Client: What chemical problem does the site on this bacterial CdiA-CT RNase A domain-containing protein, from Eubacteriales, pose?

Consultant: It mixes many lysines and arginines with a few acidic residues and patches of aromatic and aliphatic side chains. A binder has to cover the oily parts without burying unpartnered charges.

Client: The target sequence is: MDKNGGHIQQRHVGKSNEFLLNRAAKERLDATSFSNKRTATKAIQENIRKNADQISNWLNNPKANYPLTLETTHQYPIGYGVKTTSGVMRGKKLYPKASKNVTYDLTSSKVFIVKDPQMPNKYKIITAYPVID

The starting binder, our first reference, is: EKFLERKIFEDDDGKITLYIRVRVERLKNKIKVHVEILYDGEARSMDLEVDLDDDDDDNDFEFEVRPRREGKKPVRIRIRIEKNKIKIEKLN

This is the structural model for those sequences.
């Protein structure tokens, strides 16, 4: 949490609209932010708690070598972001394009975890962010 | 009809350096595509809807995932969605 919490804060906590619009345009992927650090901590903890059975099953499955994506919906707003919209695909190529607008009052989160034998709980959080539906 | 494909790349120590998960839902006249990418400690996603002409069986798209750390290179990914399968290719 502490080291990866710094990475989440750098990219996904309290970011300006300009930062998110620029990031989404440059990377052509969704760019979102938790509203602030307190909200991010609360949302991540709730996400982990609500997915405890899924984490346990994944940890106990030796065939599950992939990162685990944890999703939940919260009963409160957690952040805002810029969605990458799809273009119309004609023929064989489509380039995703970032929206010019920020969507507010997001209520769902994703947390990504990987197995880590060196951690007491045997996993670590790689990143987390709010989800645009 | 729903399809799922994963691609995992690891370094020599067995640590995941790139992970891509693609989920496709094929409908009568469109496909819905959800992509999740984990690269350099960052996870990103996109959602696409593609309207299909009756004649189109293949759809692909390419994108670039930039690293968190400045010493790492961007990766270029191609996803090709065929009638019965999803192909994920790292181009570099």
């Amino acid at each position: 949490m502490d080291k990866n919490g710094g990475h989440i804060q750098q990219r996904h906590v309290g970011k300006s609209n300009e930062f998110l619009l620029n990031r989404a345009a440059k990377e052509r992927l969704d760019a979102t932010s938790f509203s602030n650090k307190r909200t991010a901590t609360k949302a991540i903890q709730e996400n982990i708690r609500k997915n405890a059975d899924q984490i346990s099953n994944w940890l106990n499955n030796p065939k599950a070598n992939y990162p685990l994506t944890l999703e939940t919906t919260h009963q409160y707003p957690i952040g805002y972001g810029v969605k990458t919209t799809s273009g119309v695909m004609r023929g064989k190529k489509l380039y995703p394009k970032a929206s010019k607008n920020v969507t507010y009052d997001l209520t769902s989160s994703k947390v990504f975890i990987v197995k880590d034998p060196q951690m007491p709980n045997k996993y670590k959080i790689i990143t987390a962010y709010p989800v645009i539906d | 009809e729903k399809f799922l494909e994963r691609k995992i790349f690891e370094d020599d120590d067995g640590k995941i350096t790139l992970y891509i998960r693609v989920r496709v839902e094929r409908l009568k006249n469109k496909i819905k595509v959800h992509v999740e990418i984990l690269y350099d400690g960052e996870a990103r996603s996109m959602d696409l809807e593609v309207d299909l002409d009756d004649d189109d069986d293949d759809n692909d798209f390419e994108f670039e995932v930039r690293p968190r750390r400045e010493g790492k290179k961007p990766v270029r990914i191609r996803i090709r969605i065929e009638k019965n399968k999803i192909k994920i290719e790292k181009l570099n």

Consultant: None of these binders has been made or tested, so every structure and binding effect here is a prediction.

Client: Take F to L at position 3 and E to D at position 49. F3 has no steady contact, and E49 makes a backbone hydrogen bond to target S86. Does this mutant attach better?

Consultant: No, it is predicted to attach about as before, so the reference stays. L3 remains out of contact, and D49 only grazes target S86 and V88. That hydrogen bond seems to matter little here.

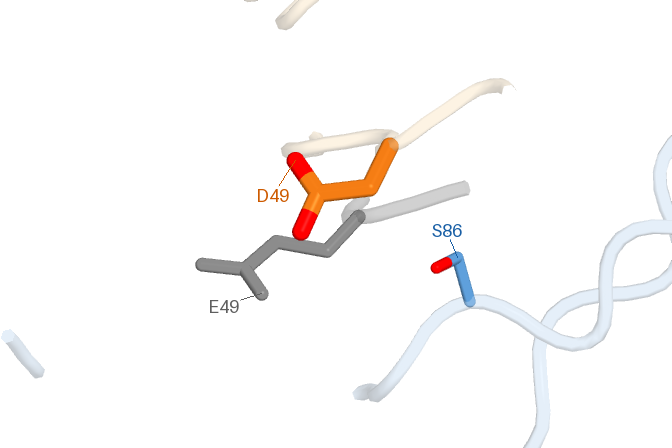
E to D at position 49 near target S86, with the old side chain gray, the new one orange and target residues blue. Each close-up shows one of several predicted models, with close polar atoms joined by dashes; only those that persist from model to model count as bonds in the text.

Client: How would binding shift with R to P at position 6, Y to E at 19, A to R at 43 and R to M at 68? On the target, R6 touches Y66, Y19 touches Y66 and P67, A43 lies against F112 and Y129, and R68 brushes H7 and R11.

Consultant: It is predicted to weaken greatly, with no reliable binding arrangement. Proline may disrupt a strand, and new charges may suit the aromatic contacts poorly, but the causes cannot be separated.

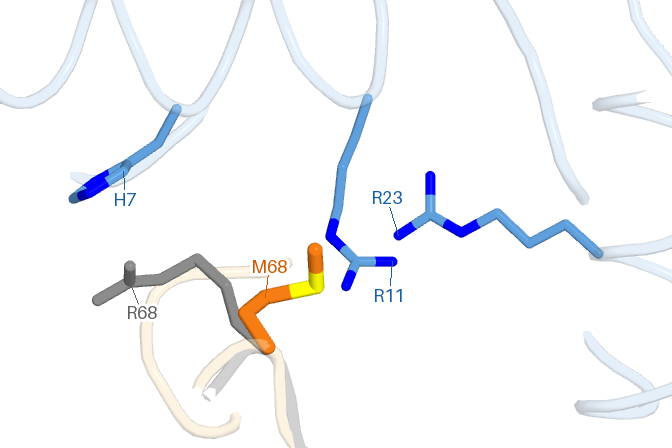
R to M at position 68, laid onto the reference pose, with target H7, R11 and R23.

Client: How does a mutant fare with R to Y at position 44 and D to E at 60? R44 pairs with target E27 and touches L29, close to the target's like-charged R23. D60 rests against target K92.

Consultant: About equally, by prediction. Y44 keeps the L29 contact, E60 hardly reaches K92, and the binder gains hydrogen bonds to target H7 and a salt bridge to target E71. Losing both an attraction and a repulsion at 44 may roughly cancel.

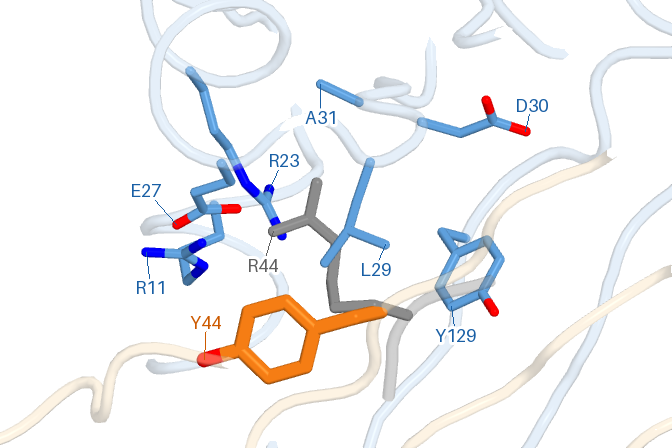
R to Y at position 44, with target R23, E27 and L29.

Client: Consider I to A at position 16, L to M at 38, A to E at 43 and D to G at 60. I16 and L38 touch target P67, L38 also meets I126, A43 faces the target's aromatic pair, and D60 touches its K92. Is attachment better?

Consultant: No, it is predicted to be far poorer, and the model finds no convincing placement. Trimming a hydrophobic contact while pushing a carboxylate against aromatic rings could explain that.

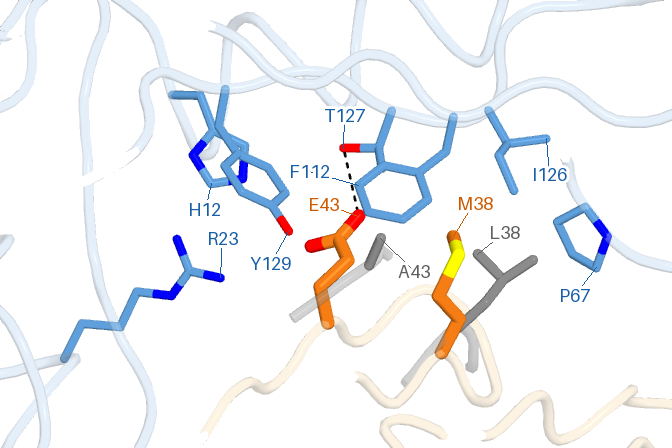
A to E at position 43 and L to M at 38, with target P67, F112, I126 and Y129.

Client: What happens to binding with G to D at position 41, A to L at 43, R to N at 44 and F to I at 61? G41 skims target I126 and T127, A43 and R44 sit as described, and F61 lies on target M89 and L94.

Consultant: It would likely weaken, and the pose becomes uncertain. Leucine is oily, so if position 43 contributes, size may be the trouble.

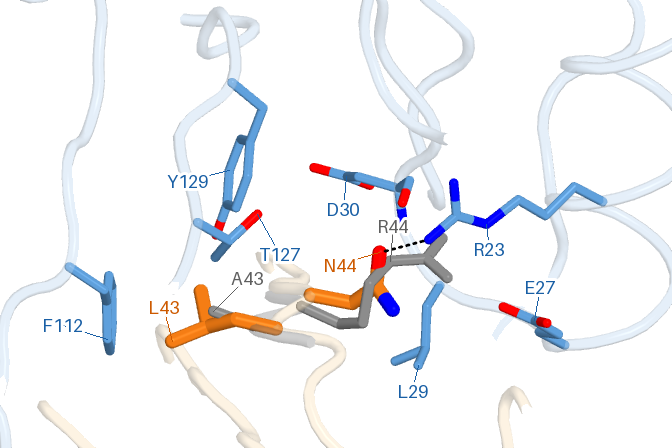
R to N at position 44 and A to L at 43, with target E27, L29, F112 and Y129.

Client: How does I to L at position 37 fare, together with A to L at 43, S to N at 45 and L to Y at 48? On the target, I37 grazes L29, A43 meets F112 and Y129, S45 bonds backbone to backbone with D30, and L48 covers L94 and P96.

Consultant: Far worse in the prediction, without a dependable pose. All but the first substitution enlarge side chains on the strand that runs along the target, so crowding is plausible.

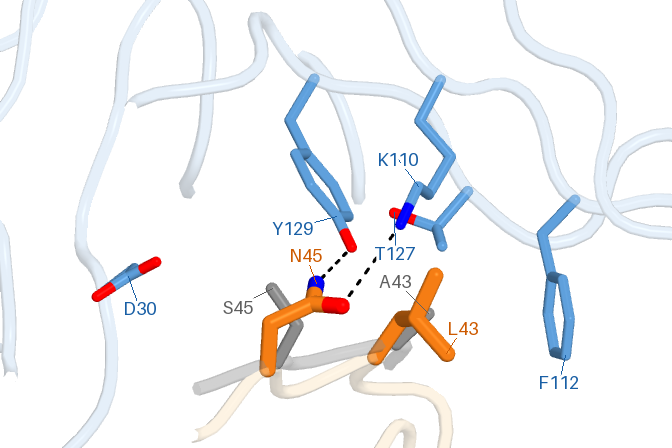
A to L at position 43 and S to N at 45, with target D30, K110, F112 and Y129.

Client: Does the binder attach better with R to W at position 44 and L to F at 48? These replace the arginine beside target E27 and L29 and the leucine on target L94 and P96.

Consultant: No, predicted attachment is about the same. W44 touches L29, and F48 meets S86 and L94. The binder gains salt bridges to target K92 and E27, while its M46 leaves L29. Both positions apparently have room for a ring.

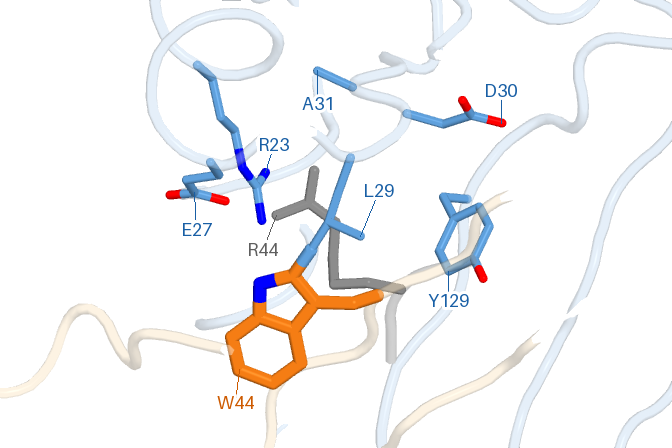
R to W at position 44, with target R23, E27 and L29.

Client: How would binding respond to E to R at position 49, V to A at 50, N to S at 59 and R to L at 66? E49 bonds to target S86, V50 touches target M89, N59 has no steady partner, and R66 lies on target K26.

Consultant: It would probably not shift. R49 keeps the hydrogen bond, which uses its backbone and so can plausibly survive a charge reversal. A50 still reaches M89, S59 brushes K92, and L66 lies along K26 and E27.

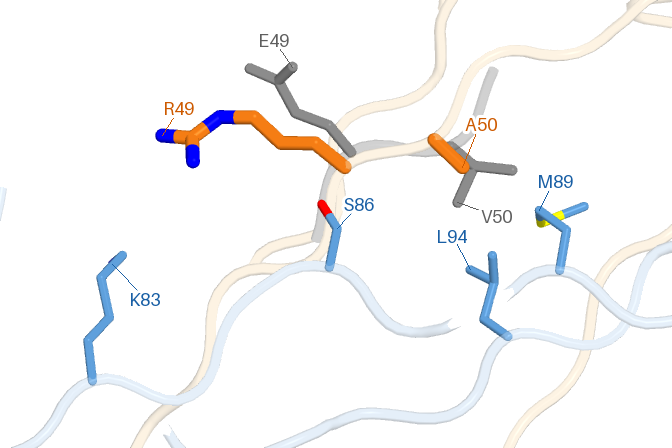
E to R at position 49 and V to A at 50, with target S86 and M89.

Client: How does the binder fare with R to K at position 6, L to A at 38, E to Y at 42 and D to G at 47? On the target, R6 touches Y66, L38 covers P67 and I126, E42 pairs with R11 and R23, and D47 pairs with K83 near D30.

Consultant: It is expected to fare far worse, with no trustworthy pose. Removing acidic partners and hydrophobic bulk together probably costs too much.

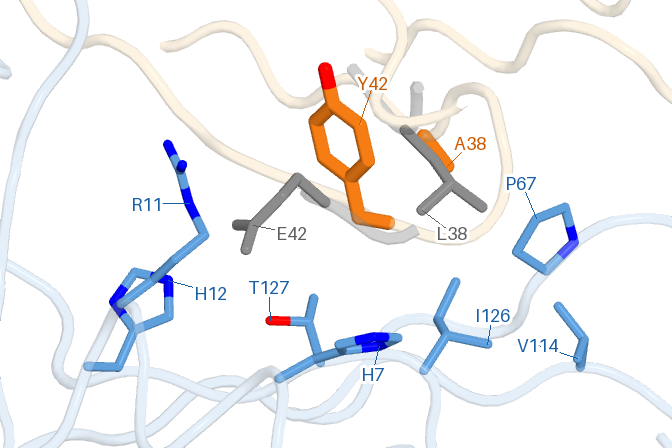
E to Y at position 42 and L to A at 38, with target R11, P67 and I126.

Client: With A to R at position 43 and D to Q at 47, replacing the contacts with target F112, Y129 and K83, is attachment better?

Consultant: No, it is predicted to be much poorer, again with no settled placement. Every replacement of A43, whether basic, acidic or oily, accompanies a loss. That suggests a tight space, although none is tried alone.

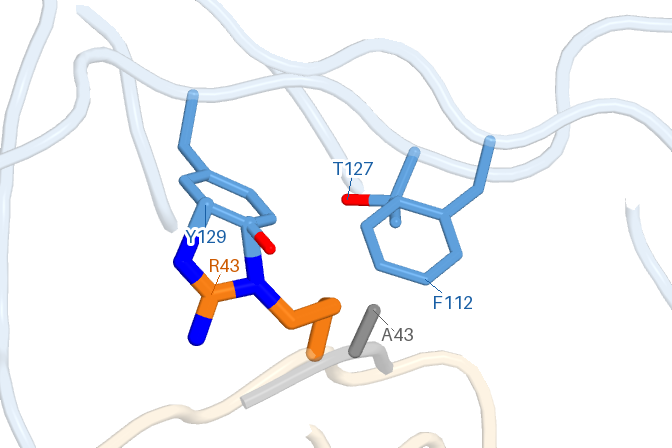
A to R at position 43, with target F112, T127 and Y129.

Client: How would binding shift with F to L at position 3, S to E at 45, D to P at 51 and R to E at 68? F3 and D51 have no steady contacts, S45 bonds to the backbone of target D30, and R68 brushes target H7 and R11.

Consultant: It would probably strengthen, and this mutant becomes the reference, carrying all four substitutions. E45 forms a salt bridge with target K110 and a hydrogen bond to Y129. E68 pairs with target R11 and R23, though it also nears the acidic E27. L3 and P51 make no steady contact, so the new acids facing basic residues are the likeliest explanation.

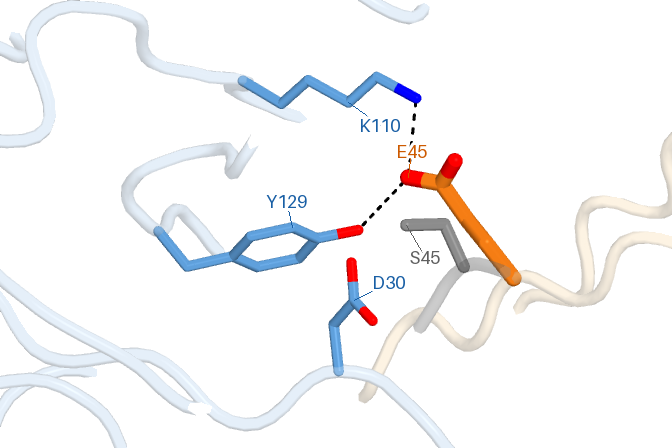
S to E at position 45, with target D30, K110 and Y129.

Client: Against that reference, how does a mutant fare with R to I at position 6, E to S at 36, E to Q at 49 and R to M at 66? On the target, R6 touches Y66, E36 bonds to T69 and K110, E49 now grazes L94, and R66 grazes K26.

Consultant: Worse, according to the prediction. I6 and the binder's Y19 both lose target Y66, and S36 only skims F112. Q49 bonds to S86 and M66 touches E27, but these apparently cannot replace the lost packing and polar bonds.

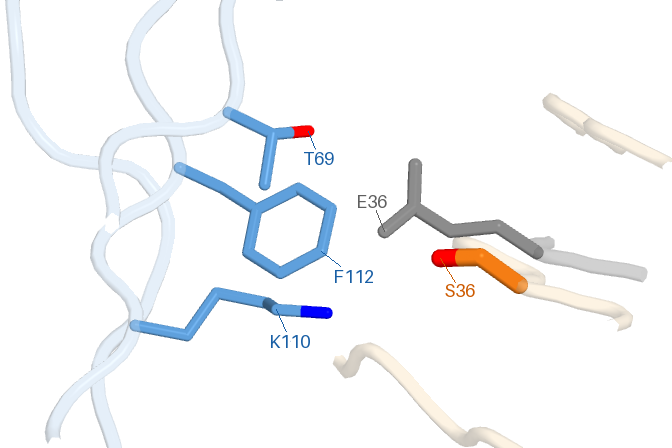
E to S at position 36, with target T69, K110 and F112.

Client: Does it attach better with M to A at position 46 and E to D at 49? In the reference, M46 rests on target P96 and E49 just reaches target L94.

Consultant: Yes, it is predicted to attach far better, and both substitutions enter the reference. A46 touches target L29, and D49 makes the backbone bond to S86. Binder Y19 gains target F112, and binder D40 gains a backbone hydrogen bond and a salt bridge to target R11. A smaller residue at 46 may let the strand seat more closely. D49 accompanied little change earlier, but in a different background, so alanine cannot take sole credit.

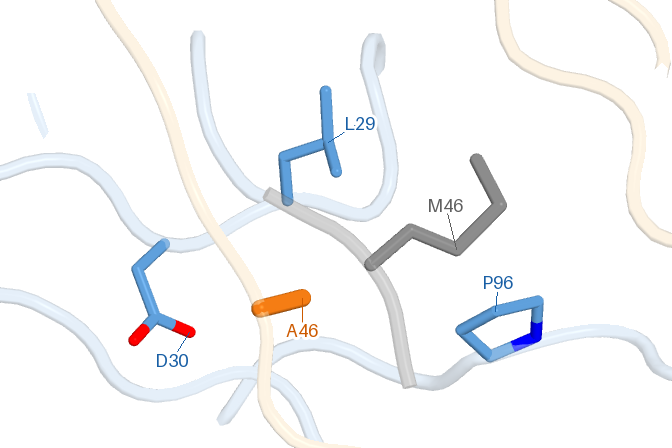
M to A at position 46, with target L29, D30 and P96.

Client: What would D to Y at position 57 and D to N at 60 do to binding? D57 touches target K92, while D60 bonds to the backbone of target K92 and L94 and lies against K93.

Consultant: It would likely weaken sharply. Y57 has no steady contact, though N60 keeps the backbone bonds. Elsewhere, binder Y19 and D40 lose their new contacts. Removing negative charge beside the target's lysines may unsettle the fit.

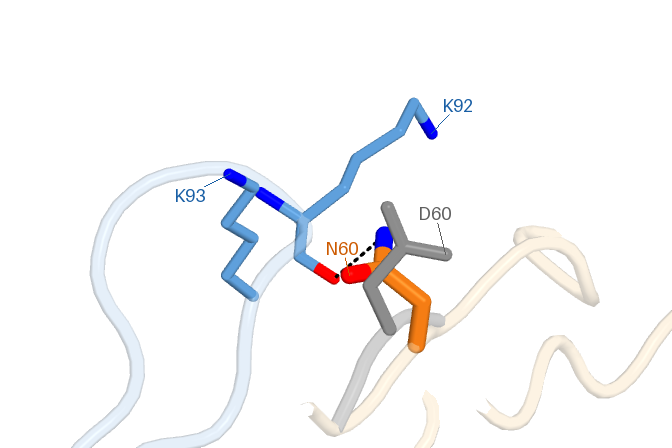
D to N at position 60, with target K92 and K93.

Client: How does the binder fare with E to G at position 1 and D to N at 47? E1 has no steady contact, and D47 pairs with target K83.

Consultant: About equally in the model, so the reference stays. G1 remains free, and N47 only brushes target K83, T84 and I132. The binder loses some bonds to target R11, H12 and T127 but gains packing on T84, S86 and P96. The K83 salt bridge seems dispensable.

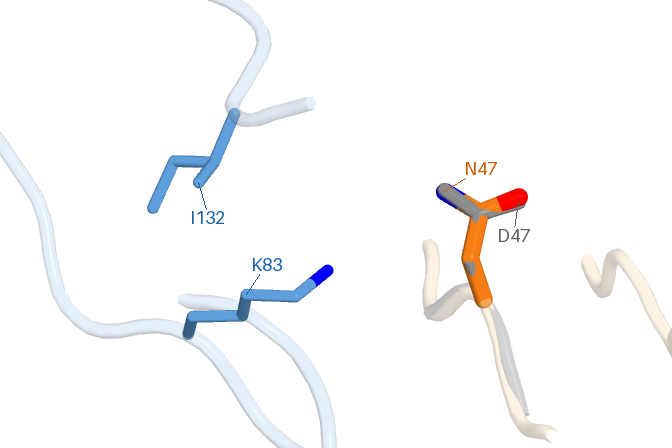
D to N at position 47, with target K83 and I132.

Client: Is attachment better with E to V at position 64 and V to H at 65? E64 lightly touches target K26 and E27, and V65 lightly touches target E27 and L29.

Consultant: No, it is predicted to be far poorer. V64 grazes E27 and H65 presses on L29, while binder Y19 loses target F112 and binder D40 loses target R11. The local contacts do not explain so large a drop.

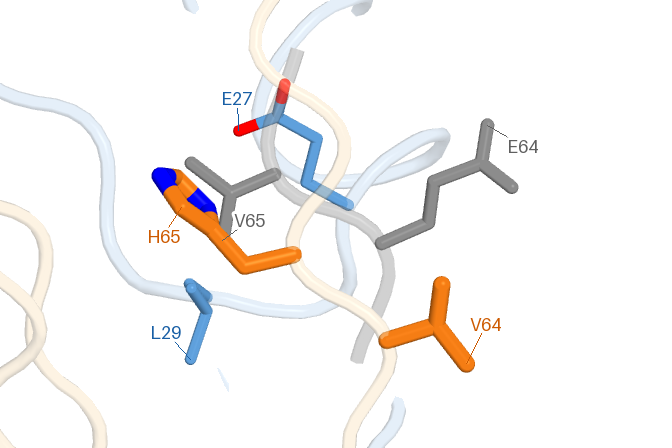
V to H at position 65 and E to V at 64, with target E27 and L29.

Client: Which design is best overall?

Consultant: The current reference, with L3, E45, A46, D49, P51 and E68. It has a confidently modelled interface and is predicted to bind far better than the start: EKLLERKIFEDDDGKITLYIRVRVERLKNKIKVHVEILYDGEAREADLDVPLDDDDDDNDFEFEVRPEREGKKPVRIRIRIEKNKIKIEKLN

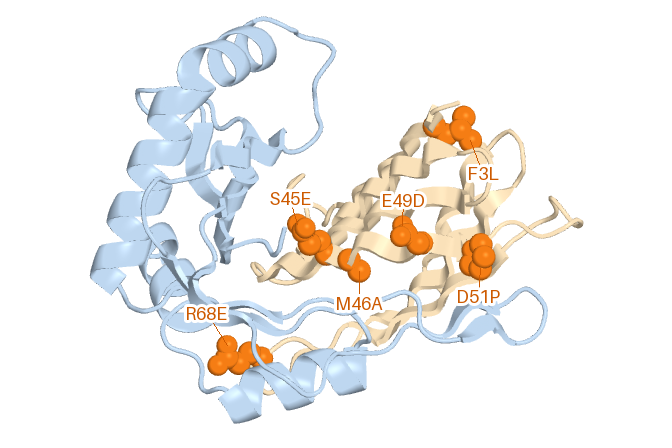
The final complex, with the target pale blue, the binder pale orange and the side chains that differ from the start as orange spheres.

Client: What does this target want from a binder?

Consultant: The predictions favor a strand, around binder positions 42 to 50, that bonds through its backbone to target H12, D30 and S86, with alanines at 43 and 46. They favor acids at 36 and 45 for target K110, at 40, 42 and 68 near target R11, and at 57 and 60 beside target K92 and K93. Hydrophobic side chains at 19 and 38 cover target F112, and those at 48 and 61 cover target L94. Positions 44, 47 and 49 tolerate some variety.

The predictions argue against enlarging position 43, stripping the acids at 36, 42, 57 and 60, giving up the packing on target Y66 and P67, or changing 64 and 65 together. Since substitutions always come in groups, each single-position preference remains an inference.